# Editing a minibinder against an AlpA family phage regulatory protein

Target, from Thermodesulfobacteriota: MQKQKQHQPTEAPPSPSPPATVNPKSLLRLPQVLELIPVSRSAWWAGVKSGLYPAPVKLSANVTCWRASDILEITEGSRHE

Starting binder: PSYEDYLSPEERRVARMIRSIIRDFARMMGWISPPSIEEKIIREIIPNYKNMSYDDIRDLAEQNAFLELREANQ

The predicted pose of the binder on its target:
């Protein structure tokens, strides 16, 4: 017999906030960025083109990343006035 | 002869995949994608493609396309 009765958490779910524990000095790959800023891949690149989102940095020949500090700025609102 | 004439059949298939990624990216951005820039990006990725997942190849192709096509479309 399958036991599928416990589908709900036994305690209140944690707040669905972005991972505020992300080191602001770290680099994030696009999947990690999209977990924080839940837009489509195409919407992300359109925003990068328009200047809404930060441009990528090249970590190595094989890796595209974004600065976590830049991403956290988006989730906390603009600091450039 | 073009760079792709020097590629193995498997490498040519990967090169076509990369070119498709670059062209789809350029269309999304509203940019022109010159064949010479597409070849430049392919040349940069092909030597290491066997060490890369599809997602790695796509991410690198799009990053290079962003940098190169932005310059070409200024």
């Amino acid at each position: 017999m399958q036991k599928q009765k416990q589908h709900q958490p036994t305690e209140a779910p944690p707040s669905p906030s972005p991972p505020a524990t992300v080191n602001p000095k770290s680099l994030l790959r696009l999947p990690q960025v999209l977990e924080l800023i839940p837009v489509s891949r195409s919407a992300w690149w359109a925003g990068v083109k328009s200047g809404l989102y930060p441009a990528p940095v090249k970590l190595s020949a094989n890796v595209t990343c974004w600065r976590a500090s830049d991403i956290l700025e988006i989730t906390e609102g603009s600091r450039h006035e | 002869p073009s760079y792709e004439d020097y590629l193995s059949p498997e490498e040519r298939r990967v090169a076509r995949m990369i070119r498709s990624i670059i062209r789809d990216f350029a269309r999304m951005m509203g940019w022109i994608s010159p064949p010479s820039i597409e070849e430049k990006i392919i040349r940069e990725i092909i030597p290491n493609y066997k060490n890369m997942s599809y997602d790695d190849i796509r991410d690198l192709a799009e990053q290079n396309a962003f940098l190169e096509l932005r310059e070409a479309n200024q």

All structures and binding outcomes here are computed predictions, not measurements.

## Variant 1

Is editing the binder's glutamine 63 to serine worthwhile for tighter predicted binding?

Result: Yes, and this becomes the parent sequence. In helix 3, Gln63 hydrogen-bonds to target Thr64; serine gives up that bonding but rests against Thr64 and Trp45. Binder Glu44 and Leu67 also reach target Ala61 and Pro56, respectively, suggesting that a smaller side chain allows a closer fit.

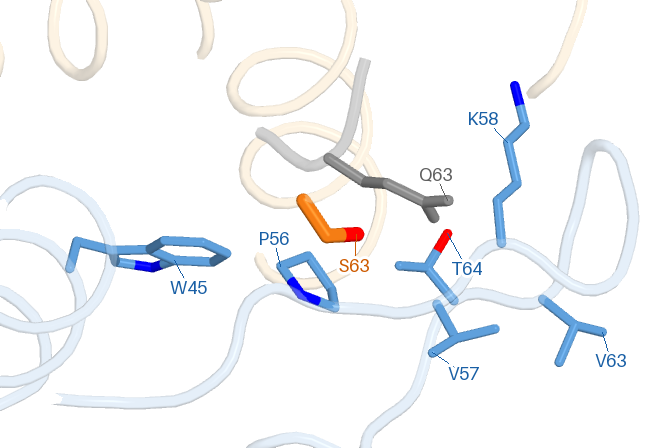
Glutamine 63 to serine near target Trp45 and Thr64, with the old side chain gray, the new orange and target residues blue. Throughout, dashed lines are the polar contacts of just the one model drawn; the text goes by what most predictions agree on, which may be fewer bonds.

## Variant 2

Do leucine 60 to valine and serine 63 to alanine improve predicted binding, or are they a liability?

Result: They improve it, and both carry forward. Position 60 still touches target Asn62, and position 63 target Trp45 and Thr64, while binder Asn64 gains a hydrogen bond to target Ala61's backbone. Alanine suits helices and snug spaces, but neither edit can be credited alone.

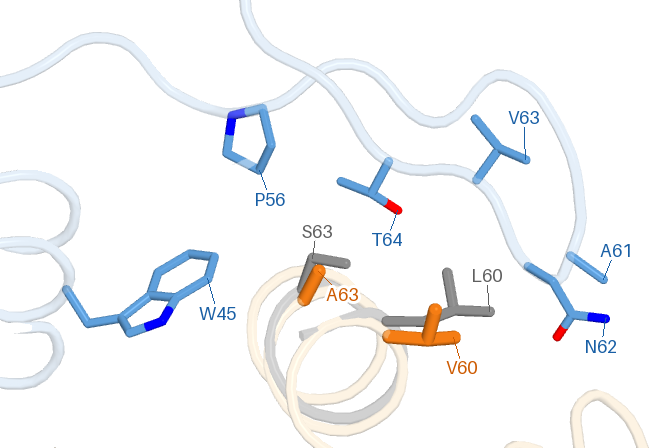
Leucine 60 to valine and serine 63 to alanine near target Trp45, Asn62 and Thr64.

## Variant 3

True or false: aspartate 59 to tryptophan with leucine 67 to aspartate weakens predicted binding.

Result: True, greatly. Helix 3 trades Asp59's salt bridge to target Arg41 for tryptophan packing against Arg29, Leu30 and Pro31. Asp67 pairs with target Lys58 but loses leucine's contact with Pro56. Either exchange could be costly.

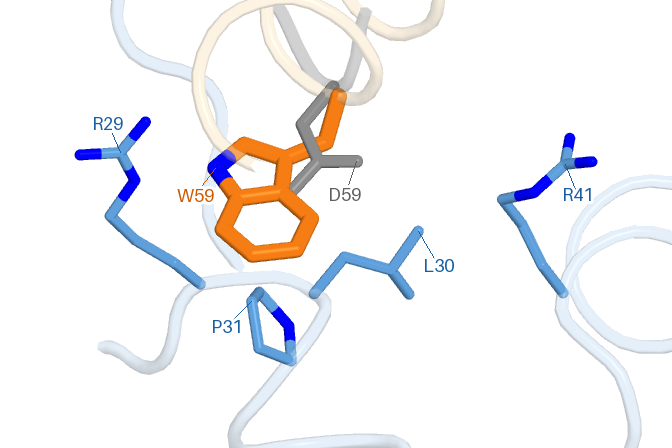
Aspartate 59 to tryptophan beside target Arg29, Leu30, Pro31 and Arg41.

## Variant 4

Is aspartate 55 to glutamine worth making for tighter predicted binding?

Result: No, it is predicted to bind worse. Asp55, in helix 3, has no lasting target contact, and glutamine only grazes target Pro31. The contacts do not explain the decline.

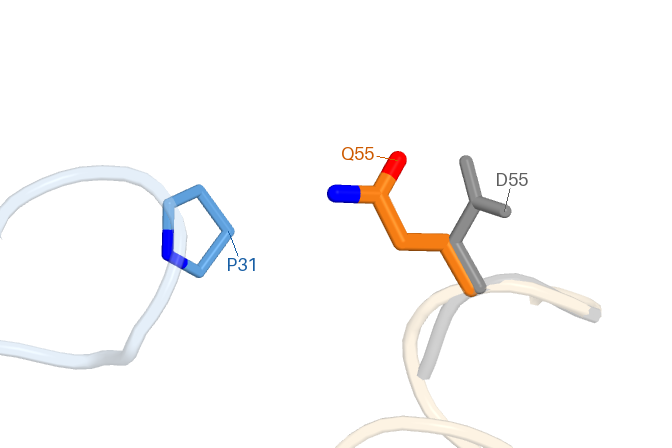
Aspartate 55 to glutamine near target Pro31.

## Variant 5

Do arginine 58 to methionine and aspartate 59 to threonine help or hurt predicted binding?

Result: They hurt it severely. Methionine keeps contact with target Arg41 and removes a like-charge pairing. Threonine touches target Trp66 but replaces the Arg41 salt bridge with a hydrogen bond. That lost charge attraction may outweigh the polar contacts gained elsewhere.

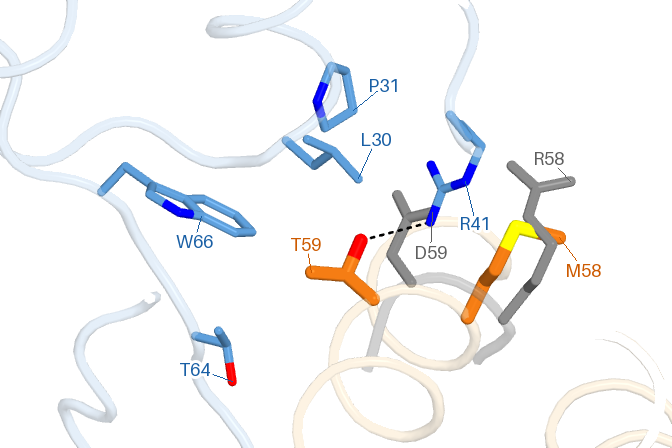
Arginine 58 to methionine and aspartate 59 to threonine near target Arg41 and Trp66.

## Variant 6

True or false: aspartate 59 to valine with asparagine 64 to glutamine is predicted to bind less tightly than the parent sequence.

Result: True, far less tightly. Gln64 preserves the bond to target Ala61's backbone, although binder Val60 loses target Asn62. Val59 lies against target Leu30 and Pro31, probably a poor substitute for the Arg41 salt bridge.

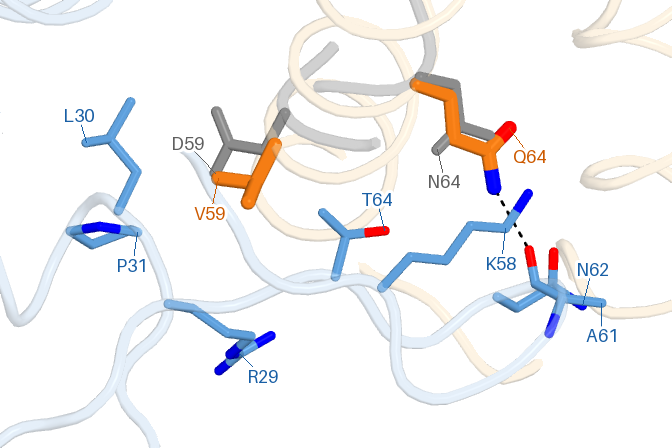
Aspartate 59 to valine and asparagine 64 to glutamine near target Leu30, Pro31 and Ala61.

## Variant 7

Would glutamate 44 to arginine with leucine 67 to methionine be worth synthesizing for tighter predicted binding?

Result: No, predicted binding weakens. In helix 2, Glu44 pairs with target Lys58 and touches Ala61; arginine reverses the charge and instead makes a backbone hydrogen bond with Asn62. Met67 only brushes target Pro56 and Lys58, where leucine packs, and binder Phe66 loses Pro56. Both edits may contribute.

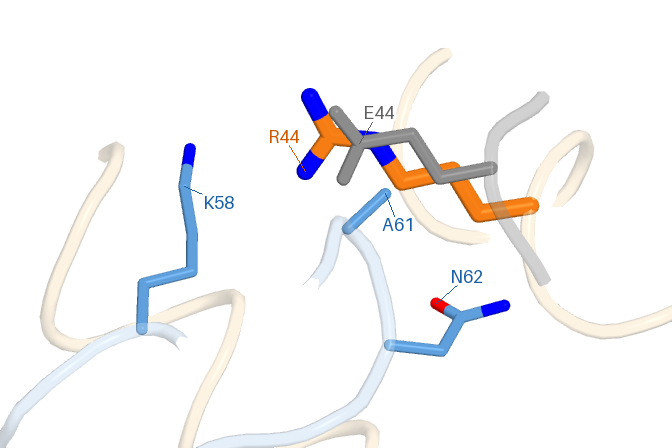
Glutamate 44 to arginine near target Lys58, Ala61 and Asn62.

## Variant 8

Is asparagine 64 to tryptophan a predicted improvement or a liability?

Result: A large liability. This helix 3 position retains its bond to target Ala61's backbone and adds packing against Lys58 and Ala61. Those contacts do not account for the loss, though the ring may be too bulky here.

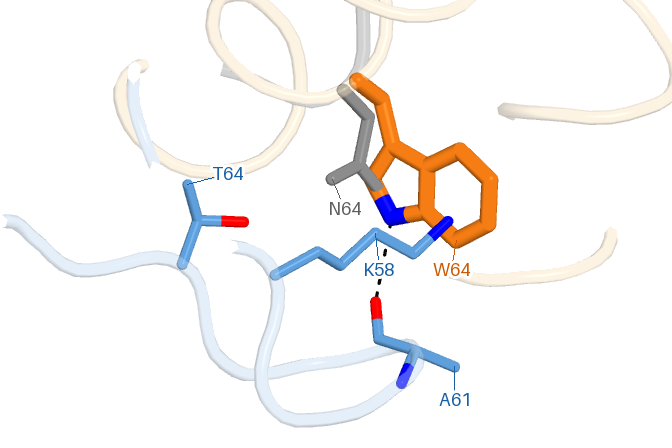
Asparagine 64 to tryptophan near target Lys58, Ala61 and Thr64.

## Variant 9

True or false: aspartate 59 to isoleucine with glutamate 62 to leucine weakens predicted binding.

Result: True, drastically, and no reliable bound arrangement emerges. Both original helix 3 residues form salt bridges with target Arg41, which hydrocarbon side chains cannot do. Leaving that charge unpartnered is a likely cause.

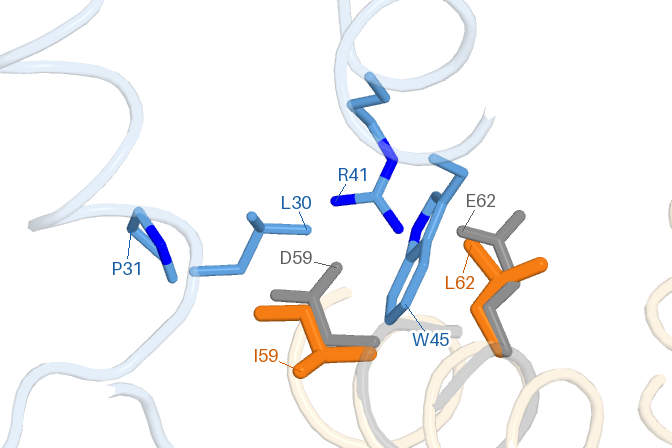
Aspartate 59 to isoleucine and glutamate 62 to leucine, overlaid on the parent sequence's pose near target Arg41.

## Variant 10

Is phenylalanine 66 to proline worth making for tighter predicted binding?

Result: No, it is predicted to bind far worse, and its placement is uncertain. Phe66 nestles among target Trp45, Val48, Lys49 and Pro56. Proline removes the aromatic ring and probably also distorts helix 3.

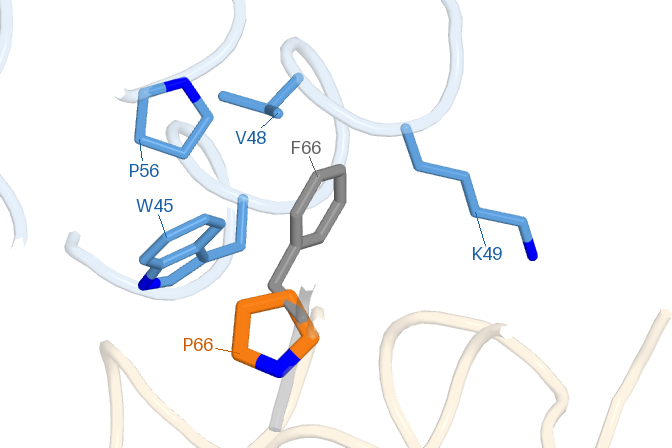
Phenylalanine 66 to proline near target Trp45, Val48, Lys49 and Pro56.

## Variant 11

Does phenylalanine 25 to tyrosine improve predicted binding or harm it?

Result: It does substantial harm. Either ring packs against target Trp45 from helix 1, though binder Phe66 now loses target Lys49. The added hydroxyl may disturb a tight nonpolar fit, but the contacts leave so large a drop unexplained.

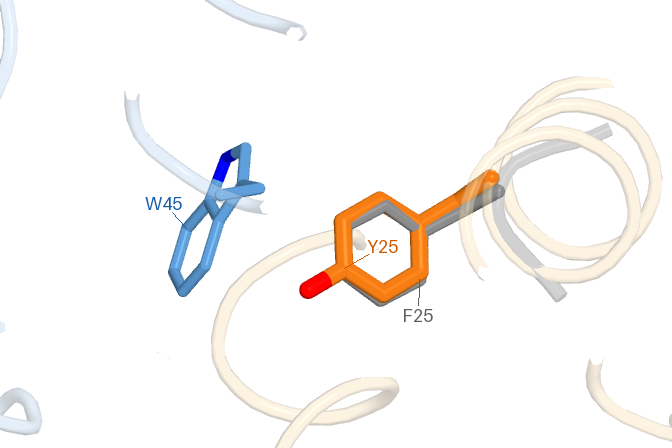
Phenylalanine 25 to tyrosine beside target Trp45.

## Variant 12

True or false: glutamate 62 to lysine is predicted to bind less tightly than the parent sequence.

Result: True, by a wide margin, with no dependable model of the complex. Lysine puts a positive charge where glutamate pairs with target Arg41, presumably turning attraction into repulsion.

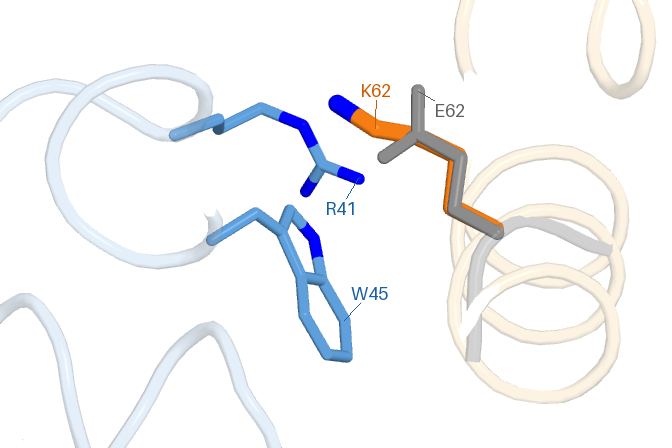
Glutamate 62 to lysine, overlaid on the parent sequence's pose near target Arg41 and Trp45.

## Variant 13

Is aspartate 59 to asparagine worth synthesizing for tighter predicted binding?

Result: No, predicted binding is weaker. Asparagine touches target Leu30 and hydrogen-bonds to Arg41, but cannot form a salt bridge. Because the two side chains are so similar in shape, this single edit suggests that the charge itself matters.

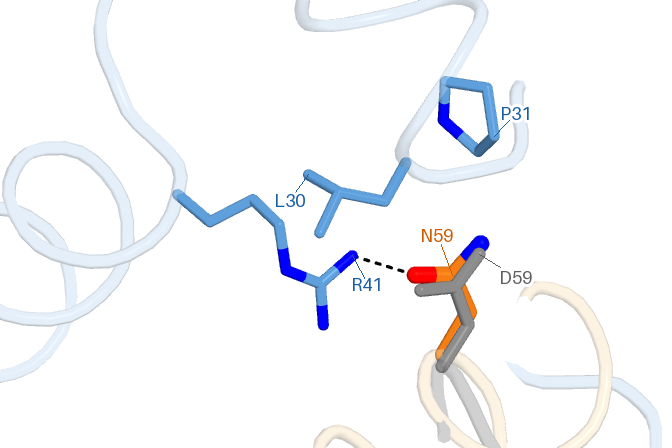
Aspartate 59 to asparagine near target Leu30, Pro31 and Arg41.

## Variant 14

Are phenylalanine 25 to leucine and glutamate 62 to lysine a predicted gain or a liability?

Result: A major liability, leaving the binding position unresolved. The edits remove a ring that meets target Trp45 and a charge partner for Arg41. Lys62 alone is already very damaging, so leucine's effect is unknown.

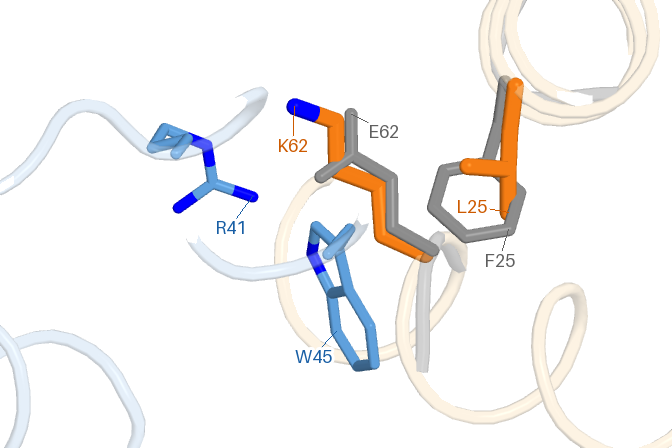
Phenylalanine 25 to leucine and glutamate 62 to lysine, overlaid on the parent sequence's pose near target Arg41 and Trp45.

## Variant 15

True or false: aspartate 55 to glutamine with valine 60 to leucine weakens predicted binding.

Result: False; it is predicted to bind more tightly and becomes the parent sequence. Gln55 again just skims target Pro31, while the restored Leu60 reaches Thr64 as well as Asn62. Binder Ala63 gains target Pro56, though binder Asn64 loses its bond to Ala61. Since Gln55 alone fares worse, leucine's longer reach probably helps, by itself or in combination.

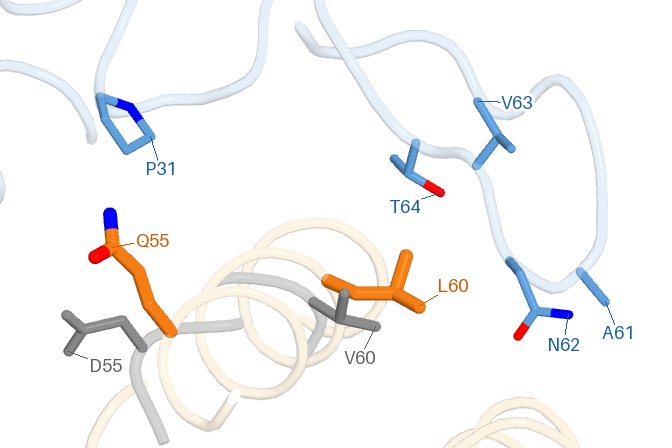
Aspartate 55 to glutamine and valine 60 to leucine near target Pro31, Asn62 and Thr64.

## Variant 16

Is methionine 29 to glutamate with glutamate 62 to lysine worth making for tighter predicted binding?

Result: No, it is predicted to bind far worse, and cannot be placed with confidence. Glutamate replaces a helix 1 methionine that lies against target Trp45 and Lys49, while lysine again removes a salt bridge to Arg41. Lys62 could explain the decline by itself.

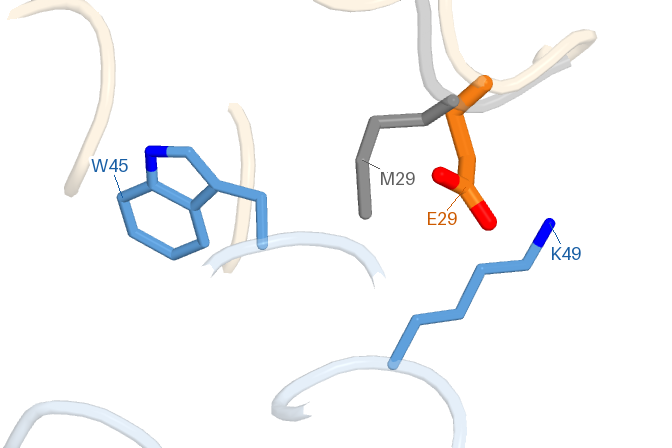
Methionine 29 to glutamate, overlaid on the parent sequence's pose near target Trp45 and Lys49.

## What this target wants

Variant 15 is the best design, with a confidently modelled interface and far better predicted binding than the start. Its net edits are aspartate 55 to glutamine and glutamine 63 to alanine.

Final binder: PSYEDYLSPEERRVARMIRSIIRDFARMMGWISPPSIEEKIIREIIPNYKNMSYQDIRDLAEANAFLELREANQ

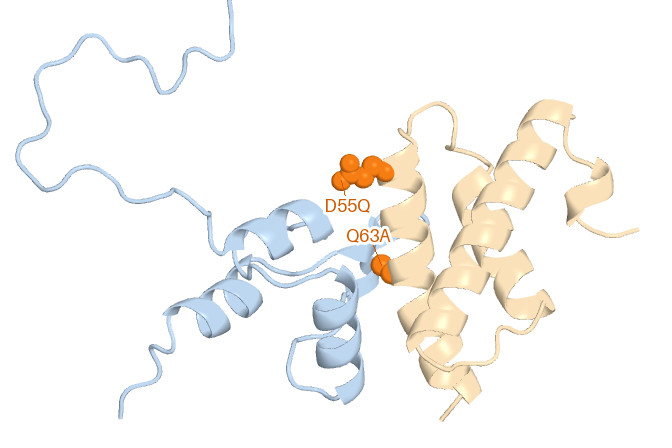
The final complex, with the target pale blue, the binder pale orange and side chains that differ from the start as orange spheres.

The predictions favor negative charges at binder positions 59 and 62, facing target Arg41. They also favor nonpolar packing around target Trp45, supplied by binder Phe25, Met28, Met29 and Phe66, with binder Trp31 against target Lys49.

Near target Pro56 and Thr64, the preferred fit has a small residue at binder position 63, accompanied by Leu60, Leu67 and a modest polar side chain at 64. Binder Glu44 supplies a charge partner for target Lys58.

The predictions argue against neutralizing position 59, reversing the charge at 62, or placing tyrosine at 25, tryptophan at 64 or proline at 66.